# A minibinder at the surface of a hydrogenase maturation protease

The target was a hydrogenase maturation protease from Bryobacterales: MKTIILAIGNSLRRDDGAAHRVLELLESQSGVFTRSLLQLAPEQSEEIAPARIVVFVDADIEPGPPRIERLPRGDPPPRSPLAHSLRPAEVVALARSLFHFTGQAYVCRVPGADFSEGEGLSGTASRNAIRAAELLRDLLYTPESR

The starting design was a minibinder of 67 residues: PEKDLKVKFGYVTISLHKEDDGTVNVTIIGKPEDIDERVMSILKFMIKRMRQLNPDVKKVDTKVIFL

Modelled complex:
Amino acid sequence: MKTIILAIGNSLRRDDGAAHRVLELLESQSGVFTRSLLQLAPEQSEEIAPARIVVFVDADIEPGPPRIERLPRGDPPPRSPLAHSLRPAEVVALARSLFHFTGQAYVCRVPGADFSEGEGLSGTASRNAIRAAELLRDLLYTPESR
Amino acid sequence: PEKDLKVKFGYVTISLHKEDDGTVNVTIIGKPEDIDERVMSILKFMIKRMRQLNPDVKKVDTKVIFL
Repeated sequence: MKTIILAIGNSLRRDDGAAHRVLELLESQSGVFTRSLLQLAPEQSEEIAPARIVVFVDADIEPGPPRIERLPRGDPPPRSPLAHSLRPAEVVALARSLFHFTGQAYVCRVPGADFSEGEGLSGTASRNAIRAAELLRDLLYTPESR
Repeated sequence: PEKDLKVKFGYVTISLHKEDDGTVNVTIIGKPEDIDERVMSILKFMIKRMRQLNPDVKKVDTKVIFL
């Protein structure tokens, strides 16, 4: 079983870097591969293709508790133009179309409170990153074959 | 053989077809406002994939069909 976790965000925009903290809090595990990125590109579609589980970790401007949501298996919904990078659902759709990805995909949302220029997480984002790491551990320790 | 690659991205369809003479025909179908940086990044990636799968590619011809 192979799990890939991609953390996305800009550490120069305060809490937009929260996903990277989540990865720092995870212990190394056999069969679990992590990568920190500024943004998603089509190349991630090839990278995630062999995984049985892929998780995208991303900061969230909306307040609330962190959560993990399953991405649906259908086509992603259309969205407004002007974004400069791909969304998780779009990367997964490319992986399905071009690389025969058949795994399960999730998004882990990490709410932040401060997205101004600068480094370092707010207290809110730091606490949420800890909780998000707990959620990811629970996801990773839910064996189907054990 | 992998002579055809097709992706839907939102309302845009990108299709690549490799001809026997080494030409890759690219067709992009969509509204002008939907054909953005992300579509172009996906297209470049798909052309790279096509060249990997077909070493005899010599030429890429692109056609855009606006809806």

The site combined a hydrophobic patch on the target's helices (P42, L94, L98 and F99) with a loop bearing R79, H84, S85 and L86, and had glutamates at its margins. The binder met it mainly with its first strand and first helix.

All structures and effects described here were computed rather than measured, with each outcome resting on how a structure prediction model rated the interface. Each mutant was made from the best binder so far, called the template, and compared with it.

## The helix and the target's loop

The first mutant combined E2P, at a position with no steady target contact, and R38I. Binder R38 lay against target R79 and the stretch from A83 to L86. Predicted affinity was higher, and the mutant became the template. I38 kept target H84, S85 and L86, while binder M46 gained target L98 and binder E37 lost its hydrogen bond to target H84. Relief of repulsion between the arginines probably helped, although E2P may have contributed.

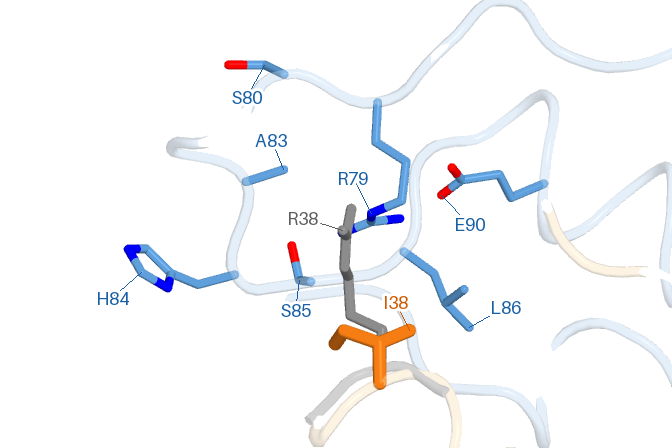
R38I near target R79 and H84 to L86, with the old side chain gray, the new one orange and target residues blue. These views use one predicted model apiece and draw its polar contacts as dashes; a bond that most other predictions lack is treated as absent in the text.

L5I, F9H, I38F and F45L came next. On the strand, L5 had touched target L98, and F9 target R79, L86 and E90. On the helix, I38 had met the target's loop, and F45 target P42, E43, L98 and F99. This mutant had lower predicted affinity. F38 kept the loop contacts, but L45 lost target E43, and I5 and H9 only grazed their partners, suggesting a looser strand.

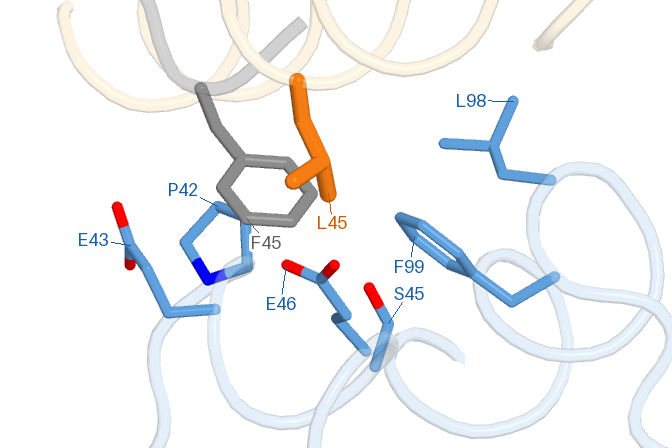
F45L beside target P42, E43, L98 and F99.

K6S and M46F altered a lysine with a backbone hydrogen bond to target S97 and a methionine resting on target L98. Predicted affinity was far lower, and the binder could not be placed with confidence. Since serine retains the same backbone groups, a poor fit of the rigid phenyl ring seemed the likelier cause.

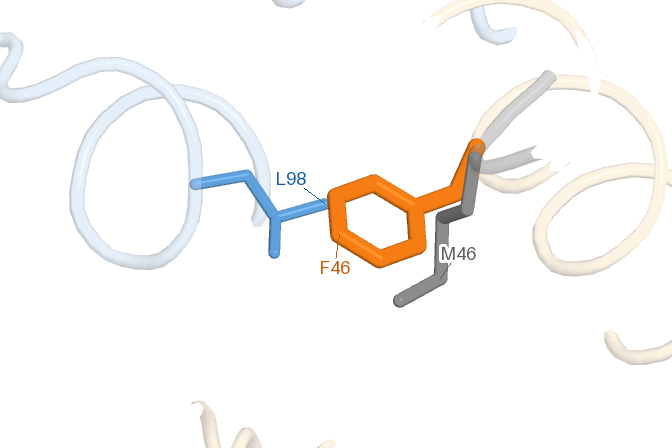
M46F next to target L98.

## The hydrophobic patch

L5S, F9Y and I42Y replaced the strand's contacts with target L98, R79, L86 and E90, and a helix contact with target L94. The result was a far lower predicted affinity, with no reliable model of the complex. Each mutation added a hydroxyl, which may have been costly to bury, and Y42 may also have been too large.

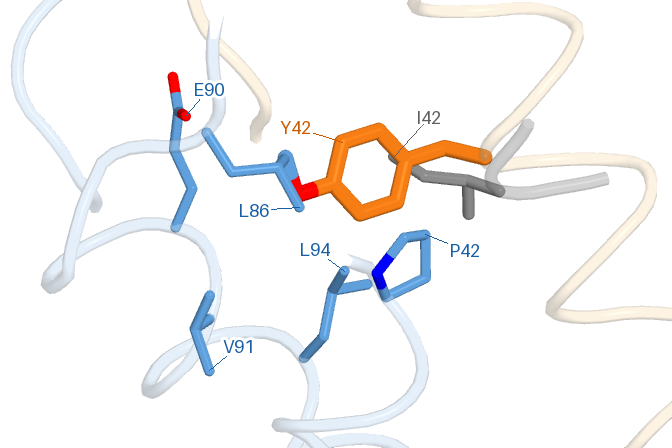
I42Y among target P42, L86, V91 and L94.

In the mutant L5N, K6I and R49A, the old strand residues had met target L98 and S97, while R49 had formed a salt bridge with target E46 and leaned on F99. Predicted affinity fell sharply. The backbone bond at position 6 survived and N5 bonded to the backbone of target S97, but binder V7 lost target L98 and the salt bridge vanished. New hydrogen bonds apparently did not repay these losses.

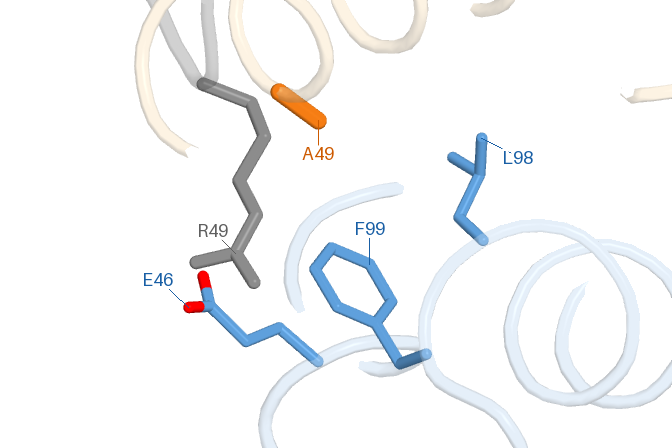
R49A near target E46, L98 and F99.

T13I and D61K, both away from the contact surface, accompanied F45V, which replaced the ring lying on target P42, E43, L98 and F99. Predicted affinity rose, and all three mutations entered the template. V45 kept those partners except L98. Binder S41 now touched target P42, binder K48 took over the salt bridge to target E46, and binder R49 bonded to the backbone of target L98. The smaller valine may have let the helix settle better, though its effect was not isolated.

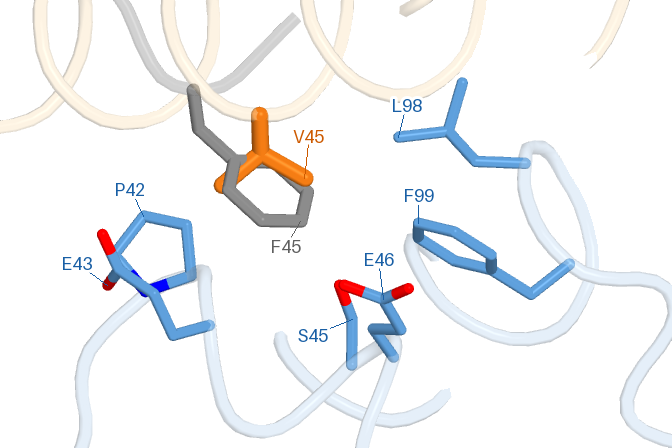
F45V facing target P42, E43, E46, L98 and F99.

L5F, F9K, V45I and R49F changed strand residues touching target L98, R79, L86 and E90, and helix residues touching target P42, E43, L98 and F99. Predicted affinity was much lower, and no dependable arrangement emerged. Added bulk at the patch, or loss of the F9 ring or the R49 hydrogen bond, could have been responsible.

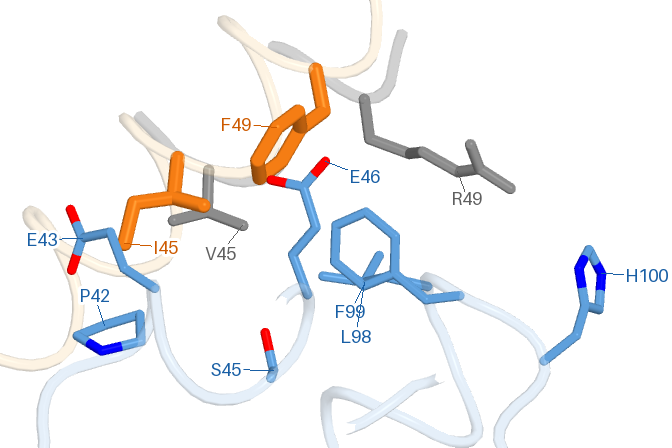
V45I and R49F, laid onto the template's pose, near target P42, E46, L98 and F99.

## The rim and the adjoining contacts

N25D and E33K changed the charge of two residues with no steady target contact. Predicted affinity was about the same, and the template was retained. Binder D36 gained a salt bridge to target R79 while binder K6 lost its bond to target S97, changes that may have offset each other.

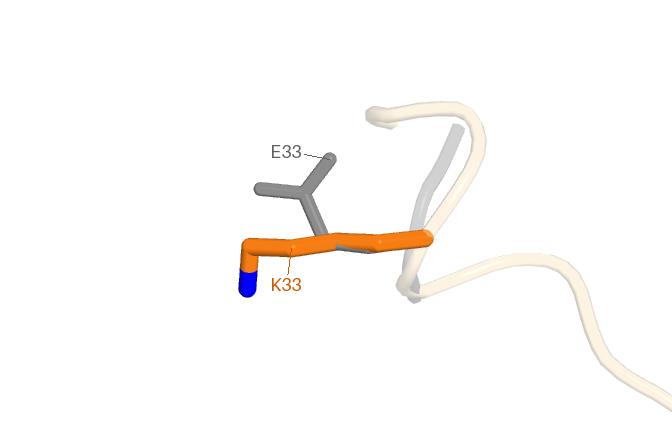
E33K, with no target residue close enough to be drawn.

V7I and F9N acted on the strand, where V7 had rested on target L94 and L98, and F9 on target R79, L86 and E90. A far lower predicted affinity followed, with the binder's position uncertain. Asparagine probably could not replace the ring's broad surface, and isoleucine may have crowded the leucines.

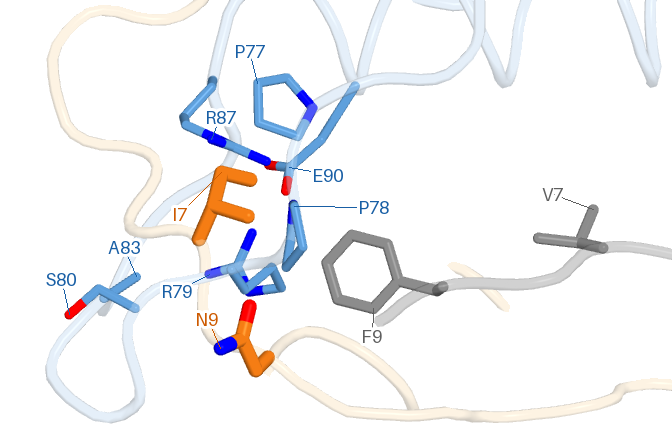
F9N and V7I, laid onto the template's pose, with target P78, R79, A83 and E90.

V7A, I38L, I42E and V45L spanned the site: V7 had touched target L94 and L98, I38 the target's loop, I42 target P42 and L94, and V45 target P42, E43 and F99. Predicted affinity dropped steeply, and the complex could not be modelled confidently. Burying a carboxylate at position 42 was one plausible penalty.

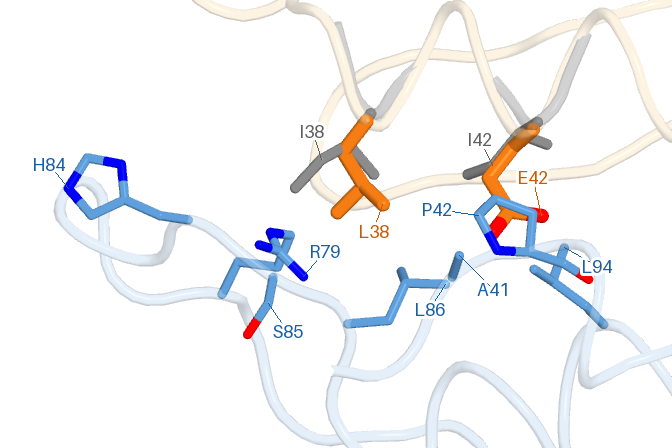
I38L and I42E, laid onto the template's pose, near target P42, H84, L86 and L94.

D4E, Y11E, S15T and N54H all replaced residues without steady target contacts in the template. Predicted affinity was higher, and this mutant became the template. The new residues made no steady contacts either, so the contacts did not explain the gain.

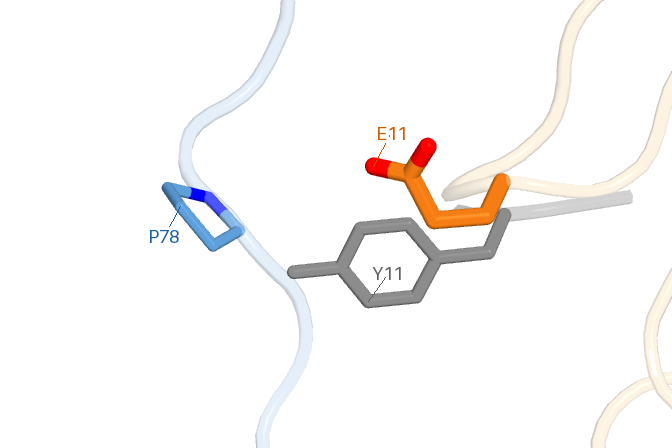
Y11E near target P78.

## The face of the helix

K6L, I38V, V45A and Q52M were made together. K6 and Q52 had formed hydrogen bonds to target S97 and E46 respectively, I38 had met the target's loop, and V45 target P42, E43 and F99. Predicted affinity was far lower. Both hydrogen bonds disappeared, V38 lost target S85, and A45 scarcely reached target P42. The shortened side chains were probably too small to fill the interface.

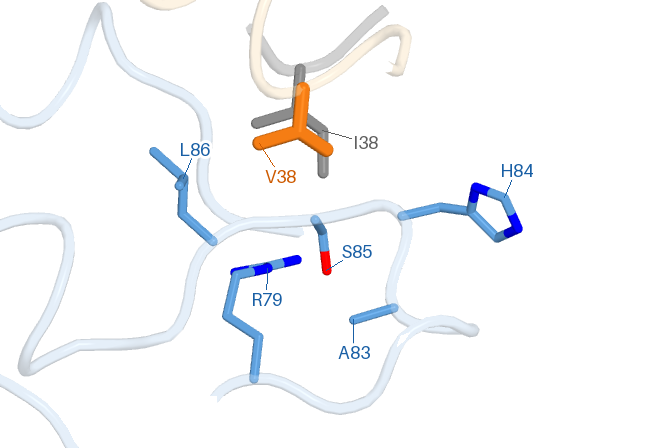
I38V beside target H84, S85 and L86.

M46E and K48M replaced the binder's methionine on target L98 and its lysine paired with target E46. The mutant showed a much lower predicted affinity and no trustworthy binding geometry. It removed a salt bridge and put an acid where a nonpolar side chain had met leucine, both likely to be unfavorable.

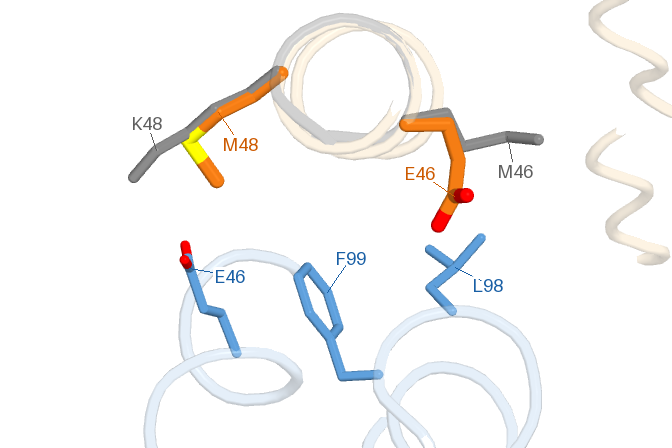
K48M and M46E, laid onto the template's pose, near target E46, L98 and F99.

L5F and F9K, at the strand's contacts with target L98, R79, L86 and E90, were then combined with I42L and R49K. I42 had touched target P42 and L94, and R49 target L98 and F99. Again predicted affinity was far lower and the placement unresolved. The recurrence cast suspicion on the shared strand mutations without separating them.

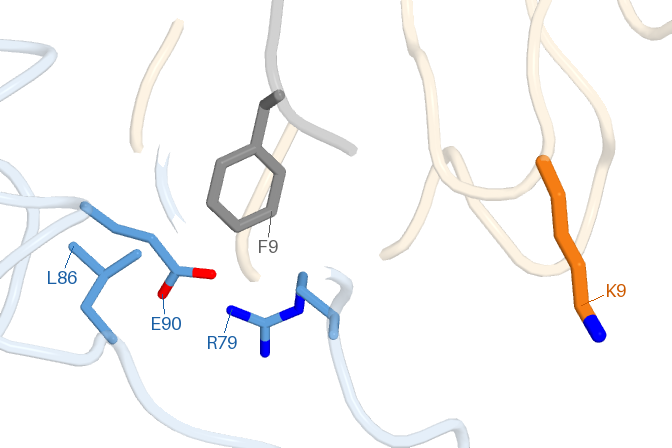
F9K, laid onto the template's pose, beside target R79, L86 and E90.

F9H and I38V changed residues that had met the target's loop, while S41A and V45P in the same mutant changed residues on target P42. The loss of predicted affinity was large. H9 formed a hydrogen bond to target R79 but left L86, V38 lost target S85, and P45 lost target E43. Packing was thinner, and proline may also have strained the helix.

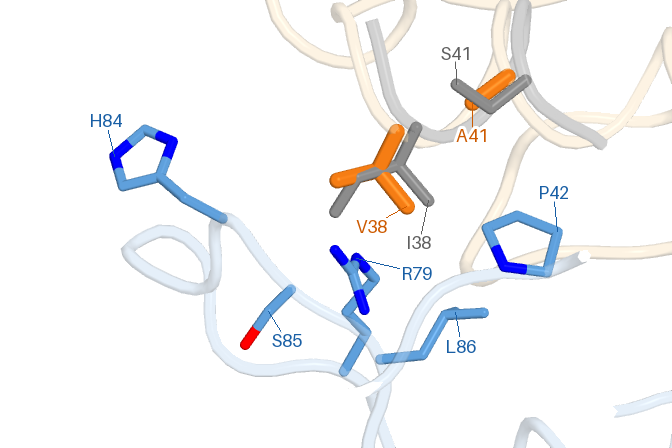
I38V and S41A with target P42 and H84 to L86.

I38L and R49G lay toward opposite ends of the helix, where I38 had touched target H84 to L86, and R49 target L98 and F99. Predicted affinity came out far lower. L38 exchanged target H84 for P42, and G49 only brushed target F99, with no bond to L98. Glycine's flexibility may have compounded these losses.

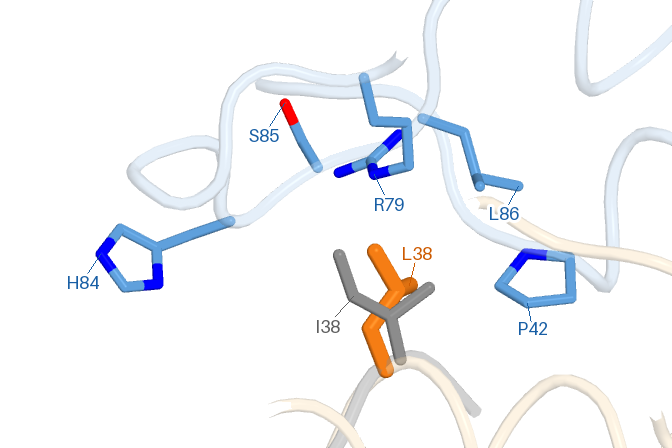
I38L near target P42, H84, S85 and L86.

## The strand beside target L86 and E90

F9Q replaced the ring on target R79, L86 and E90, and S41F the serine against target P42. Predicted affinity was far lower, with no convincing placement of the binder. Lost packing at position 9 and crowding at position 41 were both possible causes.

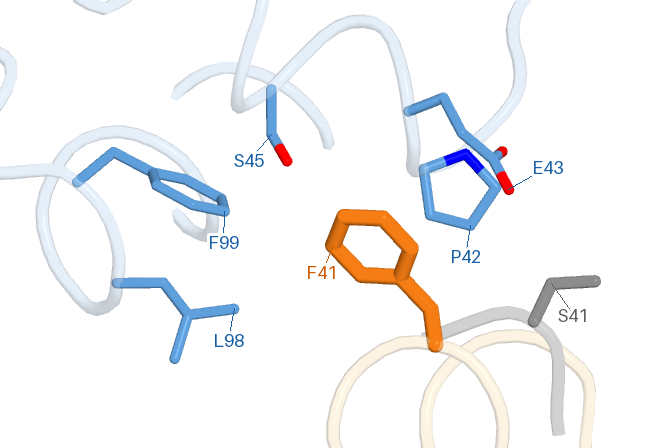
S41F near target P42, E43 and F99.

L5F and F9R changed the leucine on target L98 and the same ring at position 9. Predicted affinity was lower. F5 still touched target L98, and R9 formed a salt bridge with target E90 and a hydrogen bond to the backbone of target A83. However, R9 did not pack against target L86, binder K6 lost target S97, and binder V7 lost target L98. The polar gains evidently did not make up for a less well seated strand.

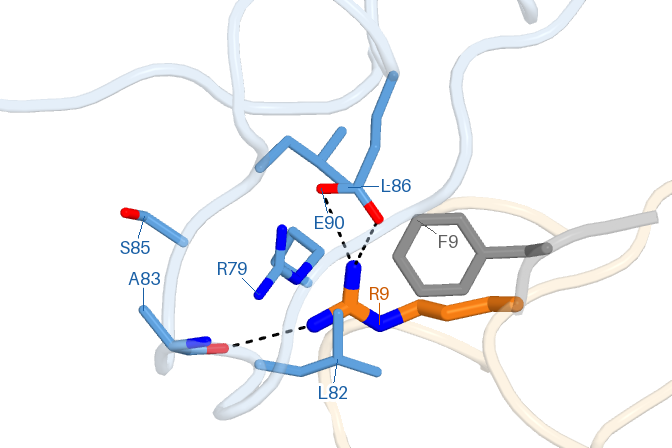
F9R among target R79, A83, L86 and E90.

## The whole interface

The best design carried E2P, D4E, Y11E, T13I, S15T, R38I, F45V, N54H and D61K. Its interface was modelled with confidence, and its predicted affinity was far higher than that of the starting design.

Its sequence was: PPKELKVKFGEVIITLHKEDDGTVNVTIIGKPEDIDEIVMSILKVMIKRMRQLHPDVKKVKTKVIFL

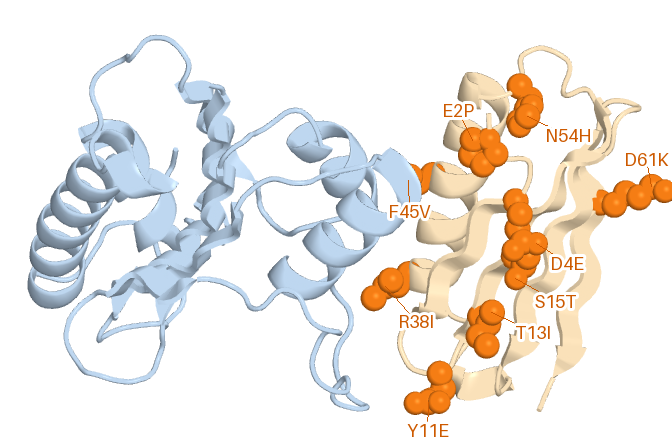
The final complex, with the target pale blue, the binder pale orange and side chains that differ from the start as orange spheres.

The predictions favored a hydrophobic binder face with polar contacts at its edge, although mutations always came in groups, so individual preferences remained inferences. On the strand, this meant aliphatic L5 and V7 over the target's L94 and L98 patch, a backbone hydrogen bond from position 6 to target S97, and phenylalanine at 9 against target R79, L86 and E90.

On the helix, they favored uncharged I38 against the target's loop, a small residue at 41, and medium-sized nonpolar I42, V45 and M46 over target P42, L94, L98 and F99. Long polar side chains completed the edge, with K48 and Q52 engaging target E46 and R49 reaching the backbone of target L98. The changes to avoid were those that accompanied lower predicted affinity: polar replacements for F9, arginine at 38 beside target R79, acids at 42 or 46, aromatic rings at 41, 42 or 46, alanine or proline at 45, and removal of R49.